# Nanobody substitutions against a bacterial metallopeptidase family protein

Target, a metallopeptidase family protein from Bacteria: MAEGRGERIVATLDLETFTRLAGAIADELPPRLLRDLNGGISVLPGKKRDGKYYLMGEYIEDPVLGKVIFIHYGSFREILGNAPVEEWEEELRETIVHELRHHVESLAGVDDLSVEEEEELAAEEEENGASSG

Starting nanobody, numbered sequentially along the chain: QVQLVESGGGLVQAGGSLRLSCAASGFTSNKLVLYWYRQAPGKEREWVAAILLPGDITEYADSVKGRFTISRDNAKNTVYLQMNSLKPEDTAVYYCYVYNGRDYWGQGTQVTVSA

All structures and binding effects here are computed from modelled interfaces, not measured.

## Y99Q and D103G

Changing CDR3 with Y99Q and D103G is predicted to be strongly deleterious. In the starting nanobody, Y99 lies against T19, R20 and G23 on a target helix, while D103 forms a salt bridge with that same R20. The variant has no reliable placement, plausibly because it gives up both a broad ring and a complementary charge. The starting sequence remains the working design.

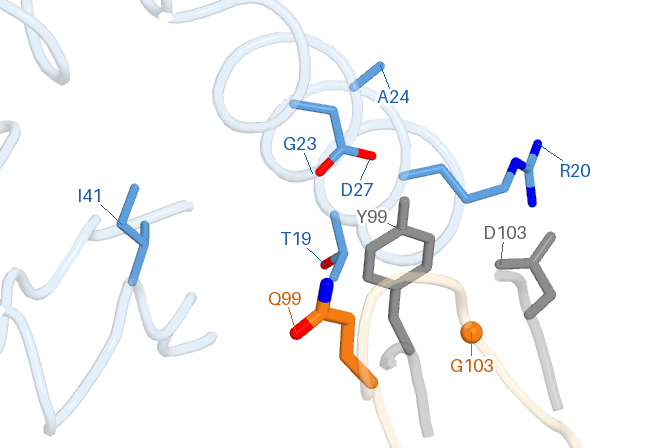
Y99Q and D103G near target T19, R20 and G23, with old side chains in gray, new ones in orange and target residues in blue. Here and below, any dashes link polar atoms that lie close in one sampled model; the discussion ignores those that don't recur across predictions.

## E59Y and Y97K

With E59Y in CDR2 and Y97K in CDR3, predicted affinity decreases sharply. Binder E59 normally touches target P45 and hydrogen-bonds to the backbone of G46, and binder Y97 rests against target E16. Lysine might seem a natural partner for that glutamate, but the complex cannot be modelled with confidence, so both substitutions are dropped.

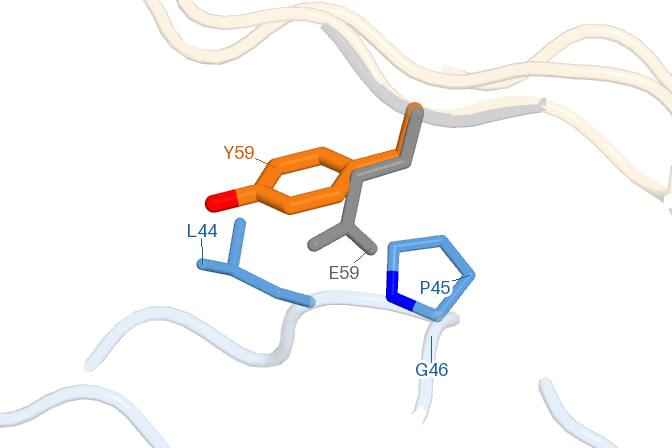
E59Y near target L44, P45 and G46, with the variant laid onto the earlier design's pose.

## Y99F and D103E

The pair Y99F and D103E is predicted to be beneficial. Phenylalanine covers target T19, R20 and G23 just as tyrosine did, suggesting that the hydroxyl is dispensable. The longer E103 keeps the salt bridge to target R20, although it approaches the like-charged target E16. Binder K31 also loses its hydrogen bond to the target's L65 backbone. These contacts do not explain the gain, but the variant becomes the working design.

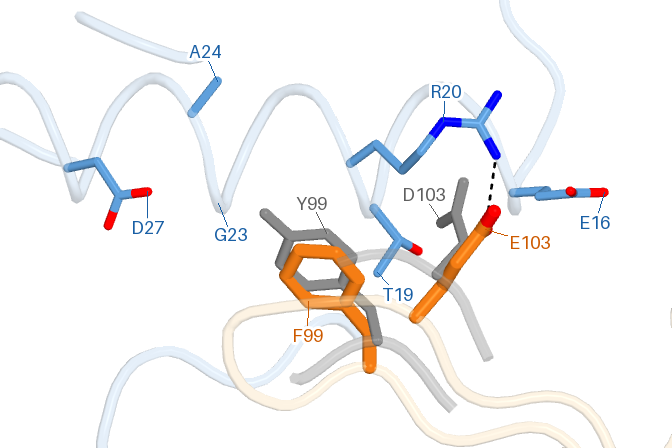
Y99F and D103E beside target E16, T19, R20 and G23.

## Y35R, L52T and G55M

A variant carrying Y35R, L52T and G55M is expected to be a weaker binder. In CDR1, R35 preserves the tyrosine's contacts with target L15, P45 and the V43 backbone, and adds a hydrogen bond to T19. In CDR2, T52 still meets target F70 but no longer L65, while M55 rests against target V64 and L65, which glycine only grazed. Placing more polar groups against nonpolar surfaces may outweigh the added contacts. None of the three is kept.

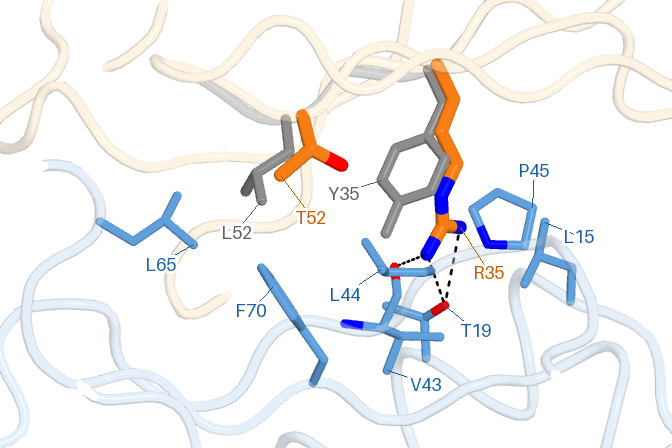
Y35R and L52T among target L15, T19, V43, P45, L65 and F70.

## L52Q and F99R

Predicted affinity decreases steeply with L52Q and F99R. Binder L52 had contacted the hydrophobic target residues L65 and F70, and F99 had covered the helix at T19, R20 and G23. Both replacements are polar, and arginine could also be repelled by target R20, though no dependable structure emerges to check this. The working design stands.

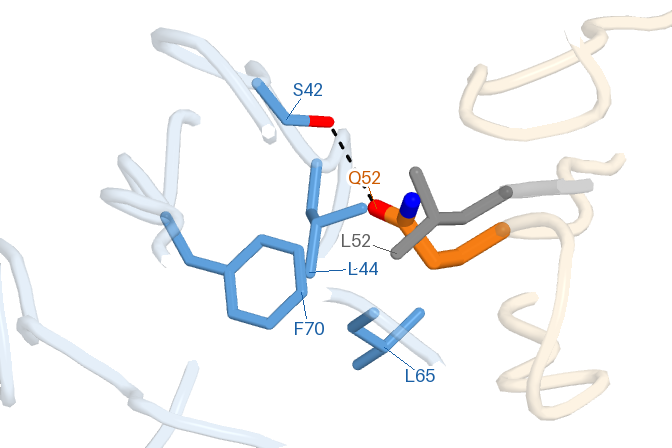
L52Q near target L44, L65 and F70.

## E59Q and Y97L

Together, E59Q and Y97L are predicted to be highly deleterious. Binder Y97 only skims target E16, T19 and R20 in the working design, while E59 bonds to the target's G46 backbone. Glutamine can hydrogen-bond too, but its neutral amide is generally a weaker acceptor than a carboxylate. That could contribute, as could losing the ring at 97, but the variant's placement is uncertain and it is set aside.

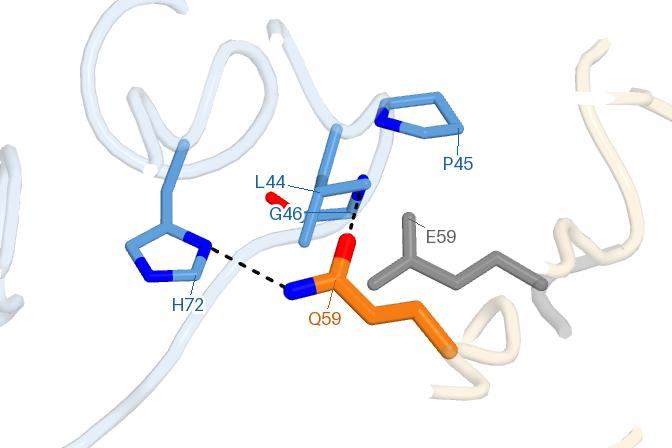
E59Q near target P45, G46 and H72.

## K31Q and G55V

Introducing K31Q in CDR1 and G55V in CDR2 increases predicted affinity. Q31 retains lysine's contact with target G39 and adds a hydrogen bond to S42 on a target strand. V55 puts a compact hydrophobic side chain against target V64 and L65, where glycine had hardly any contact. Framework residue Y37 also picks up a hydrogen bond to the target's E16 backbone. Either substitution could account for the gain, and both enter the working design.

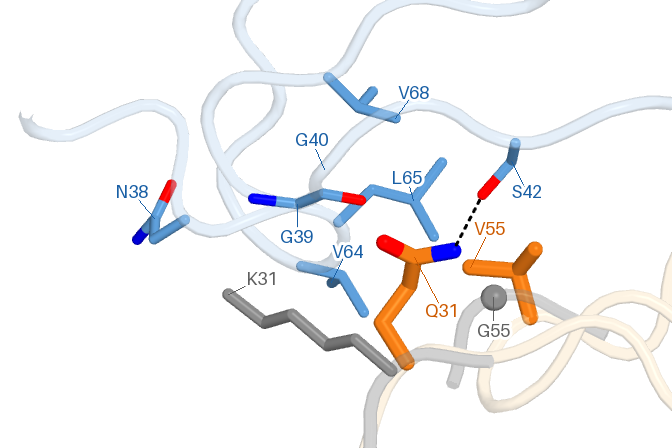
K31Q and G55V near target G39, S42, V64 and L65.

## A50D and F99I

The A50D and F99I variant is expected to be a much weaker binder. The small binder residue A50 sits against target P45, whose nonpolar ring offers nothing to compensate a buried aspartate. Isoleucine keeps position 99 hydrophobic but lacks a flat face to lay over target G23. Both explanations are tentative, since the binding mode is unresolved, and neither substitution is retained.

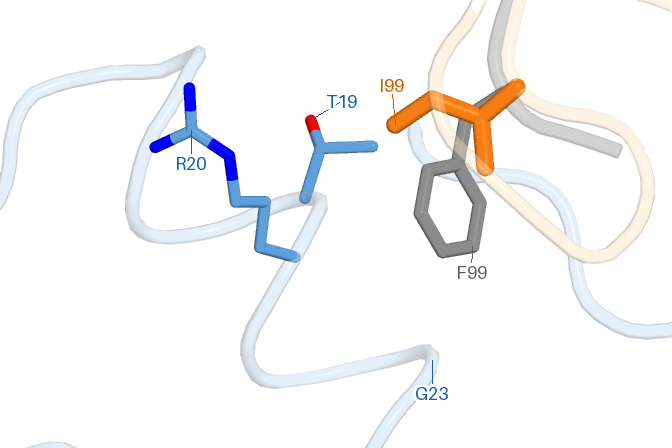
F99I near target T19, R20 and G23, with the variant laid onto the earlier design's pose.

## S29G, N30R and N100I

Combining S29G and N30R in CDR1 with N100I in CDR3 is predicted to be beneficial. None of the original residues touches the target consistently, and neither does G29 or I100. R30, however, reaches target N38 and L65 and hydrogen-bonds to the backbone of P63 and V64. Arginine suits such a loop because it is long and can donate to exposed carbonyls.

Binder Q31 trades its packing against target G39 for a backbone hydrogen bond and now contacts target V68 and F70, while binder V55 loses touch with target V64. R30 is the likeliest contributor, although it is not tested alone. All three substitutions join the working design.

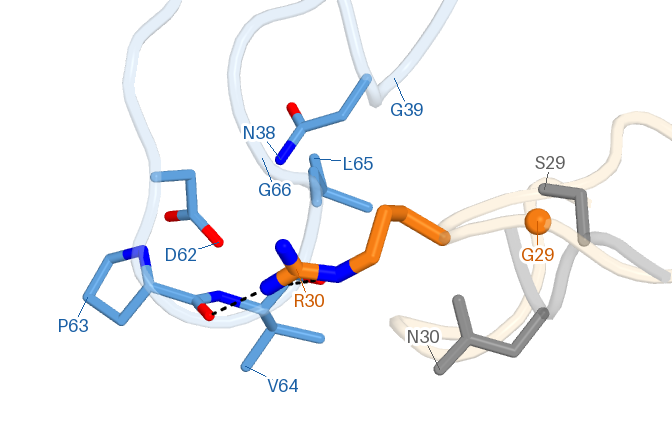
N30R and S29G near target N38, P63, V64 and L65, with the old binder laid onto the new pose.

## E59R and F99M

E59R with F99M brings a large decrease in predicted affinity. Arginine reverses the charge of the binder residue that bonds to the target's G46 backbone, and methionine puts a flexible chain where a rigid ring covered target T19, R20 and G23. Without a trustworthy model, their effects cannot be separated. The pair is discarded.

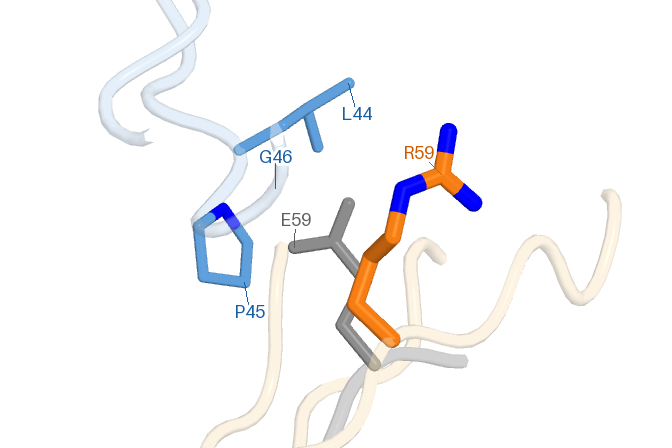
E59R beside target L44, P45 and G46.

## R30N, Q31W and E103K

The triple substitution R30N, Q31W and E103K is predicted to be severely deleterious. It shortens the side chain that reaches the target's P63 and V64 backbone, puts a bulky ring where glutamine bonded to target G39 and S42, and replaces the acidic partner of target R20 with a positive charge. Any of these could explain why no convincing complex is found. The working design is unchanged.

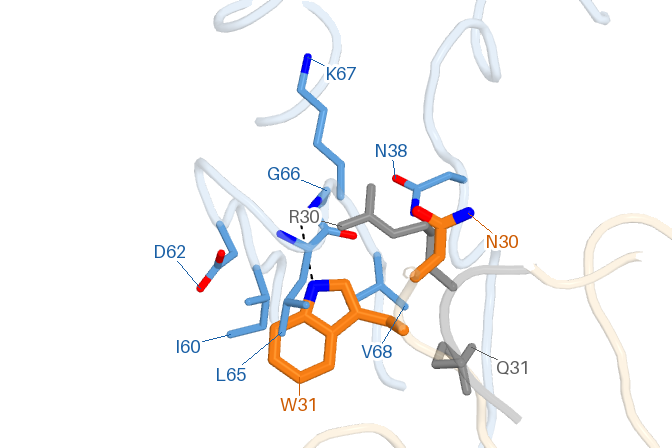
Q31W and R30N near target N38, D62, L65 and V68.

## Q31H and E103M

Q31H plus E103M is expected to give a far weaker binder. Methionine removes the like-charge pairing with target E16, but it cannot form the salt bridge to target R20. Histidine is polar, yet its ring may not reproduce glutamine's bonds to target G39 and S42. The variant's position on the target is unclear, and it is not carried forward.

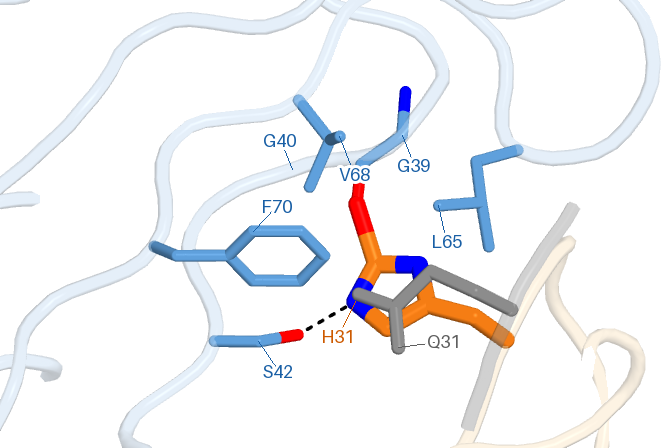
Q31H near target G39, S42, V68 and F70.

## R30N, Q31K and E103D

Restoring the starting residues through R30N, Q31K and E103D greatly decreases predicted affinity. N30 only brushes target V64, giving up arginine's backbone hydrogen bonds. K31 still bonds to target G39 and S42 but lies against G39 and L65 instead of V68 and F70, and D103 keeps the bridge to target R20. Binder Y37 and V55 gain some contacts, apparently too little to offset the CDR1 losses, so the working design stays.

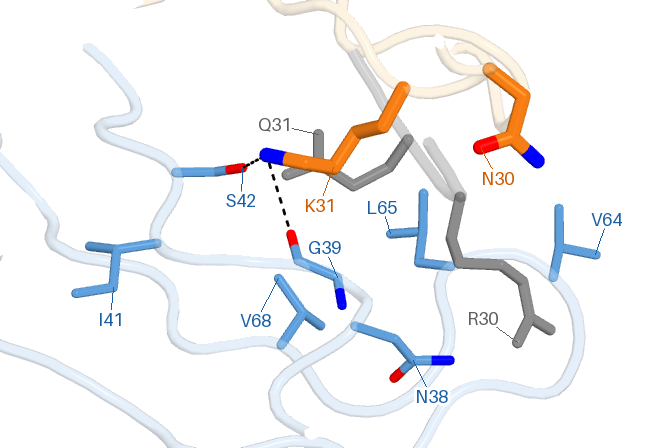
Q31K and R30N near target N38, G39, S42, V64 and L65.

## R30M, Y35W and F99N

A strongly deleterious effect is predicted for R30M, Y35W and F99N. Methionine lacks arginine's donors for the target's P63 and V64 backbone. Tryptophan may fit poorly where tyrosine touched target L15 and P45 and bonded to V43, and asparagine offers little surface to the target helix. No credible arrangement is obtained to distinguish these possibilities, and all three are dropped.

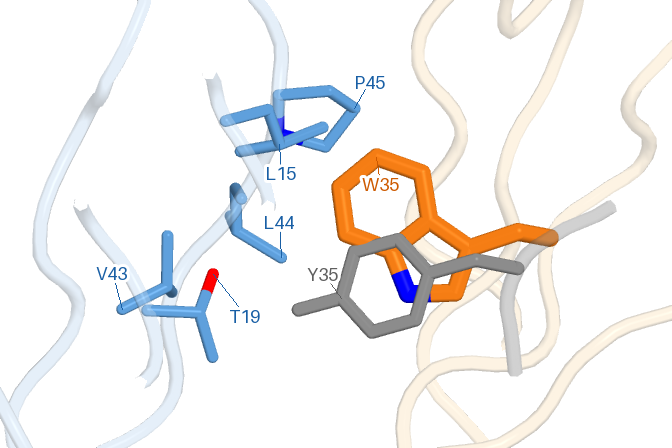
Y35W among target L15, T19, V43 and P45.

## R30V and E59G

Predicted affinity decreases markedly for R30V with E59G. Neither valine nor glycine has a side chain able to hydrogen-bond, whereas R30 engaged the target backbone at P63 and V64, and E59 did so at G46. Losing both anchors may be why the nanobody finds no well-defined position. R30 and E59 stay in the working design.

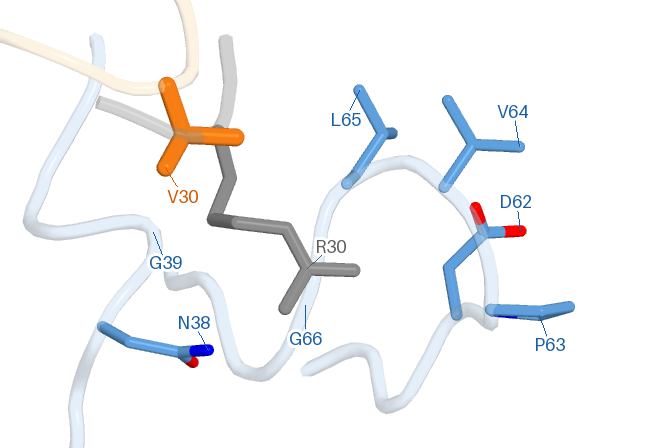
R30V near target N38, P63, V64 and L65.

## V55D, F99Q and G101D

With V55D, F99Q and G101D, the nanobody is expected to be a substantially weaker binder. One aspartate replaces a hydrophobic contact with target L65, and the other replaces a CDR3 glycine that just reaches target D27, risking repulsion. Glutamine again removes the ring facing the target helix. The modelled complex is too uncertain to confirm any of these causes, and the variant is left behind.

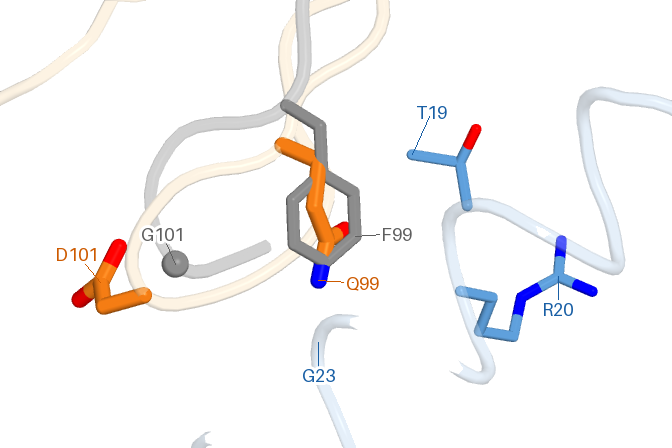
F99Q and G101D near target T19, R20 and G23.

## R30N, L52V and E103D

The combination of R30N, L52V and E103D is predicted to be deleterious. V52 keeps the contact with target F70, and D103 still pairs with target R20. N30, however, makes only glancing contact with target N38 and L65, and neighbouring Q31 loses target G39, V68 and F70. Although binder V55 regains target V64, the pattern suggests that R30 both grips the target loop and helps position Q31. The working design is retained.

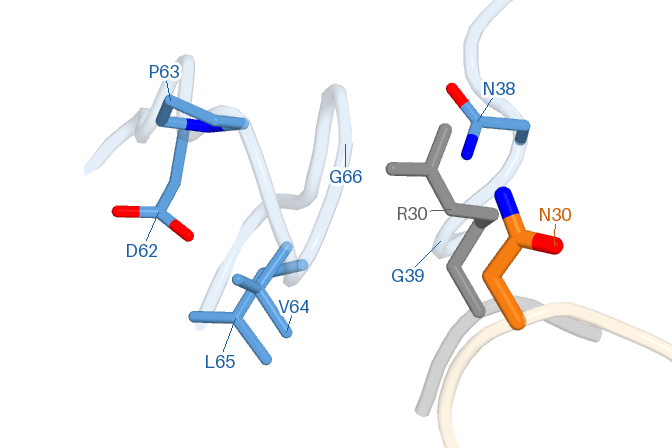
R30N near target N38, P63, V64 and L65.

## Q31K and F99Y

Reverting with Q31K and F99Y produces a large decrease in predicted affinity. Y99 touches the same helix residues as phenylalanine, so the visible disruption is in CDR1. K31 abandons target G39, S42, V68 and F70 for L65 and its backbone, while binder R30 loses target N38 and its bonds to P63 and V64. Binder L52 and V55 gain contact with the target loop, but seemingly cannot compensate. This again suggests that positions 30 and 31 work together, and neither reversion is kept.

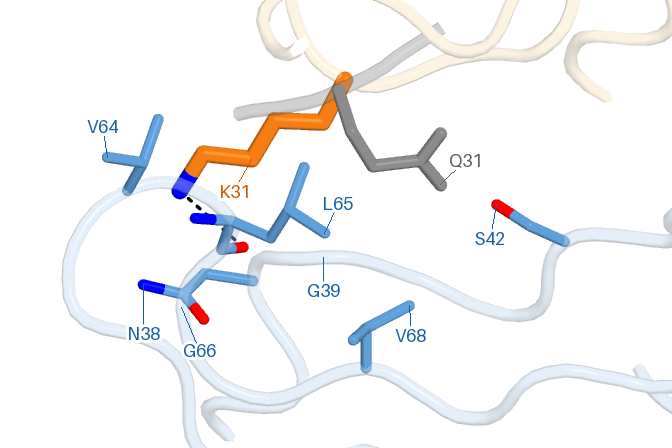
Q31K near target G39, S42, L65 and V68.

## What the predictions favor

The best design overall carries S29G, N30R, K31Q, G55V, Y99F, N100I and D103E. It has a confidently modelled interface and is expected to be a much stronger binder than the starting nanobody.

Final sequence: QVQLVESGGGLVQAGGSLRLSCAASGFTGRQLVLYWYRQAPGKEREWVAAILLPVDITEYADSVKGRFTISRDNAKNTVYLQMNSLKPEDTAVYYCYVFIGREYWGQGTQVTVSA

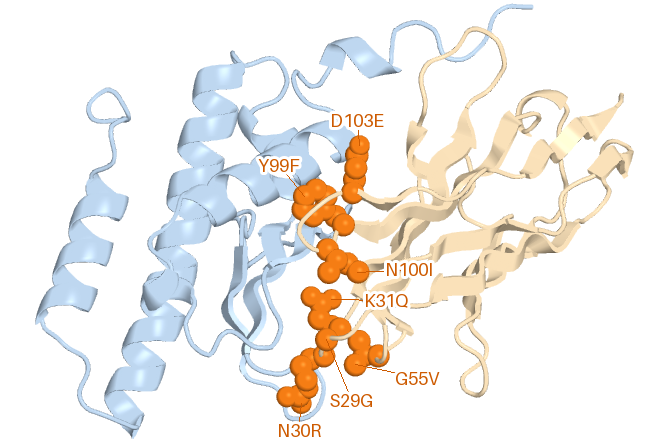
The whole final complex, with the target in pale blue, the binder in pale orange and side chains that differ from the start as orange spheres.

Because the substitutions come in groups, each positional preference is an inference. In CDR1, the predictions favor a long hydrogen-bond donor, R30, for the target's P63 and V64 backbone, alongside a neutral amide, Q31, for target G39 and S42. In CDR3, they favor an aromatic ring at 99 over target T19, R20 and G23, and an acid at 103 for target R20.

The nonpolar target surface is matched by binder V33 at L44, Y35 and W47 at L15 and P45, a small A50 at P45, and L52, P54 and V55 at F70, V64 and L65. Binder Y35 and E59 add hydrogen bonds to the target backbone at V43 and G46, while framework residues Y37, R45 and W105 surround target E16.

The predictions argue against removing the ring at 99 or the acids at 59 and 103, shortening R30 or replacing Q31, and putting charged or polar side chains against the target's hydrophobic patches.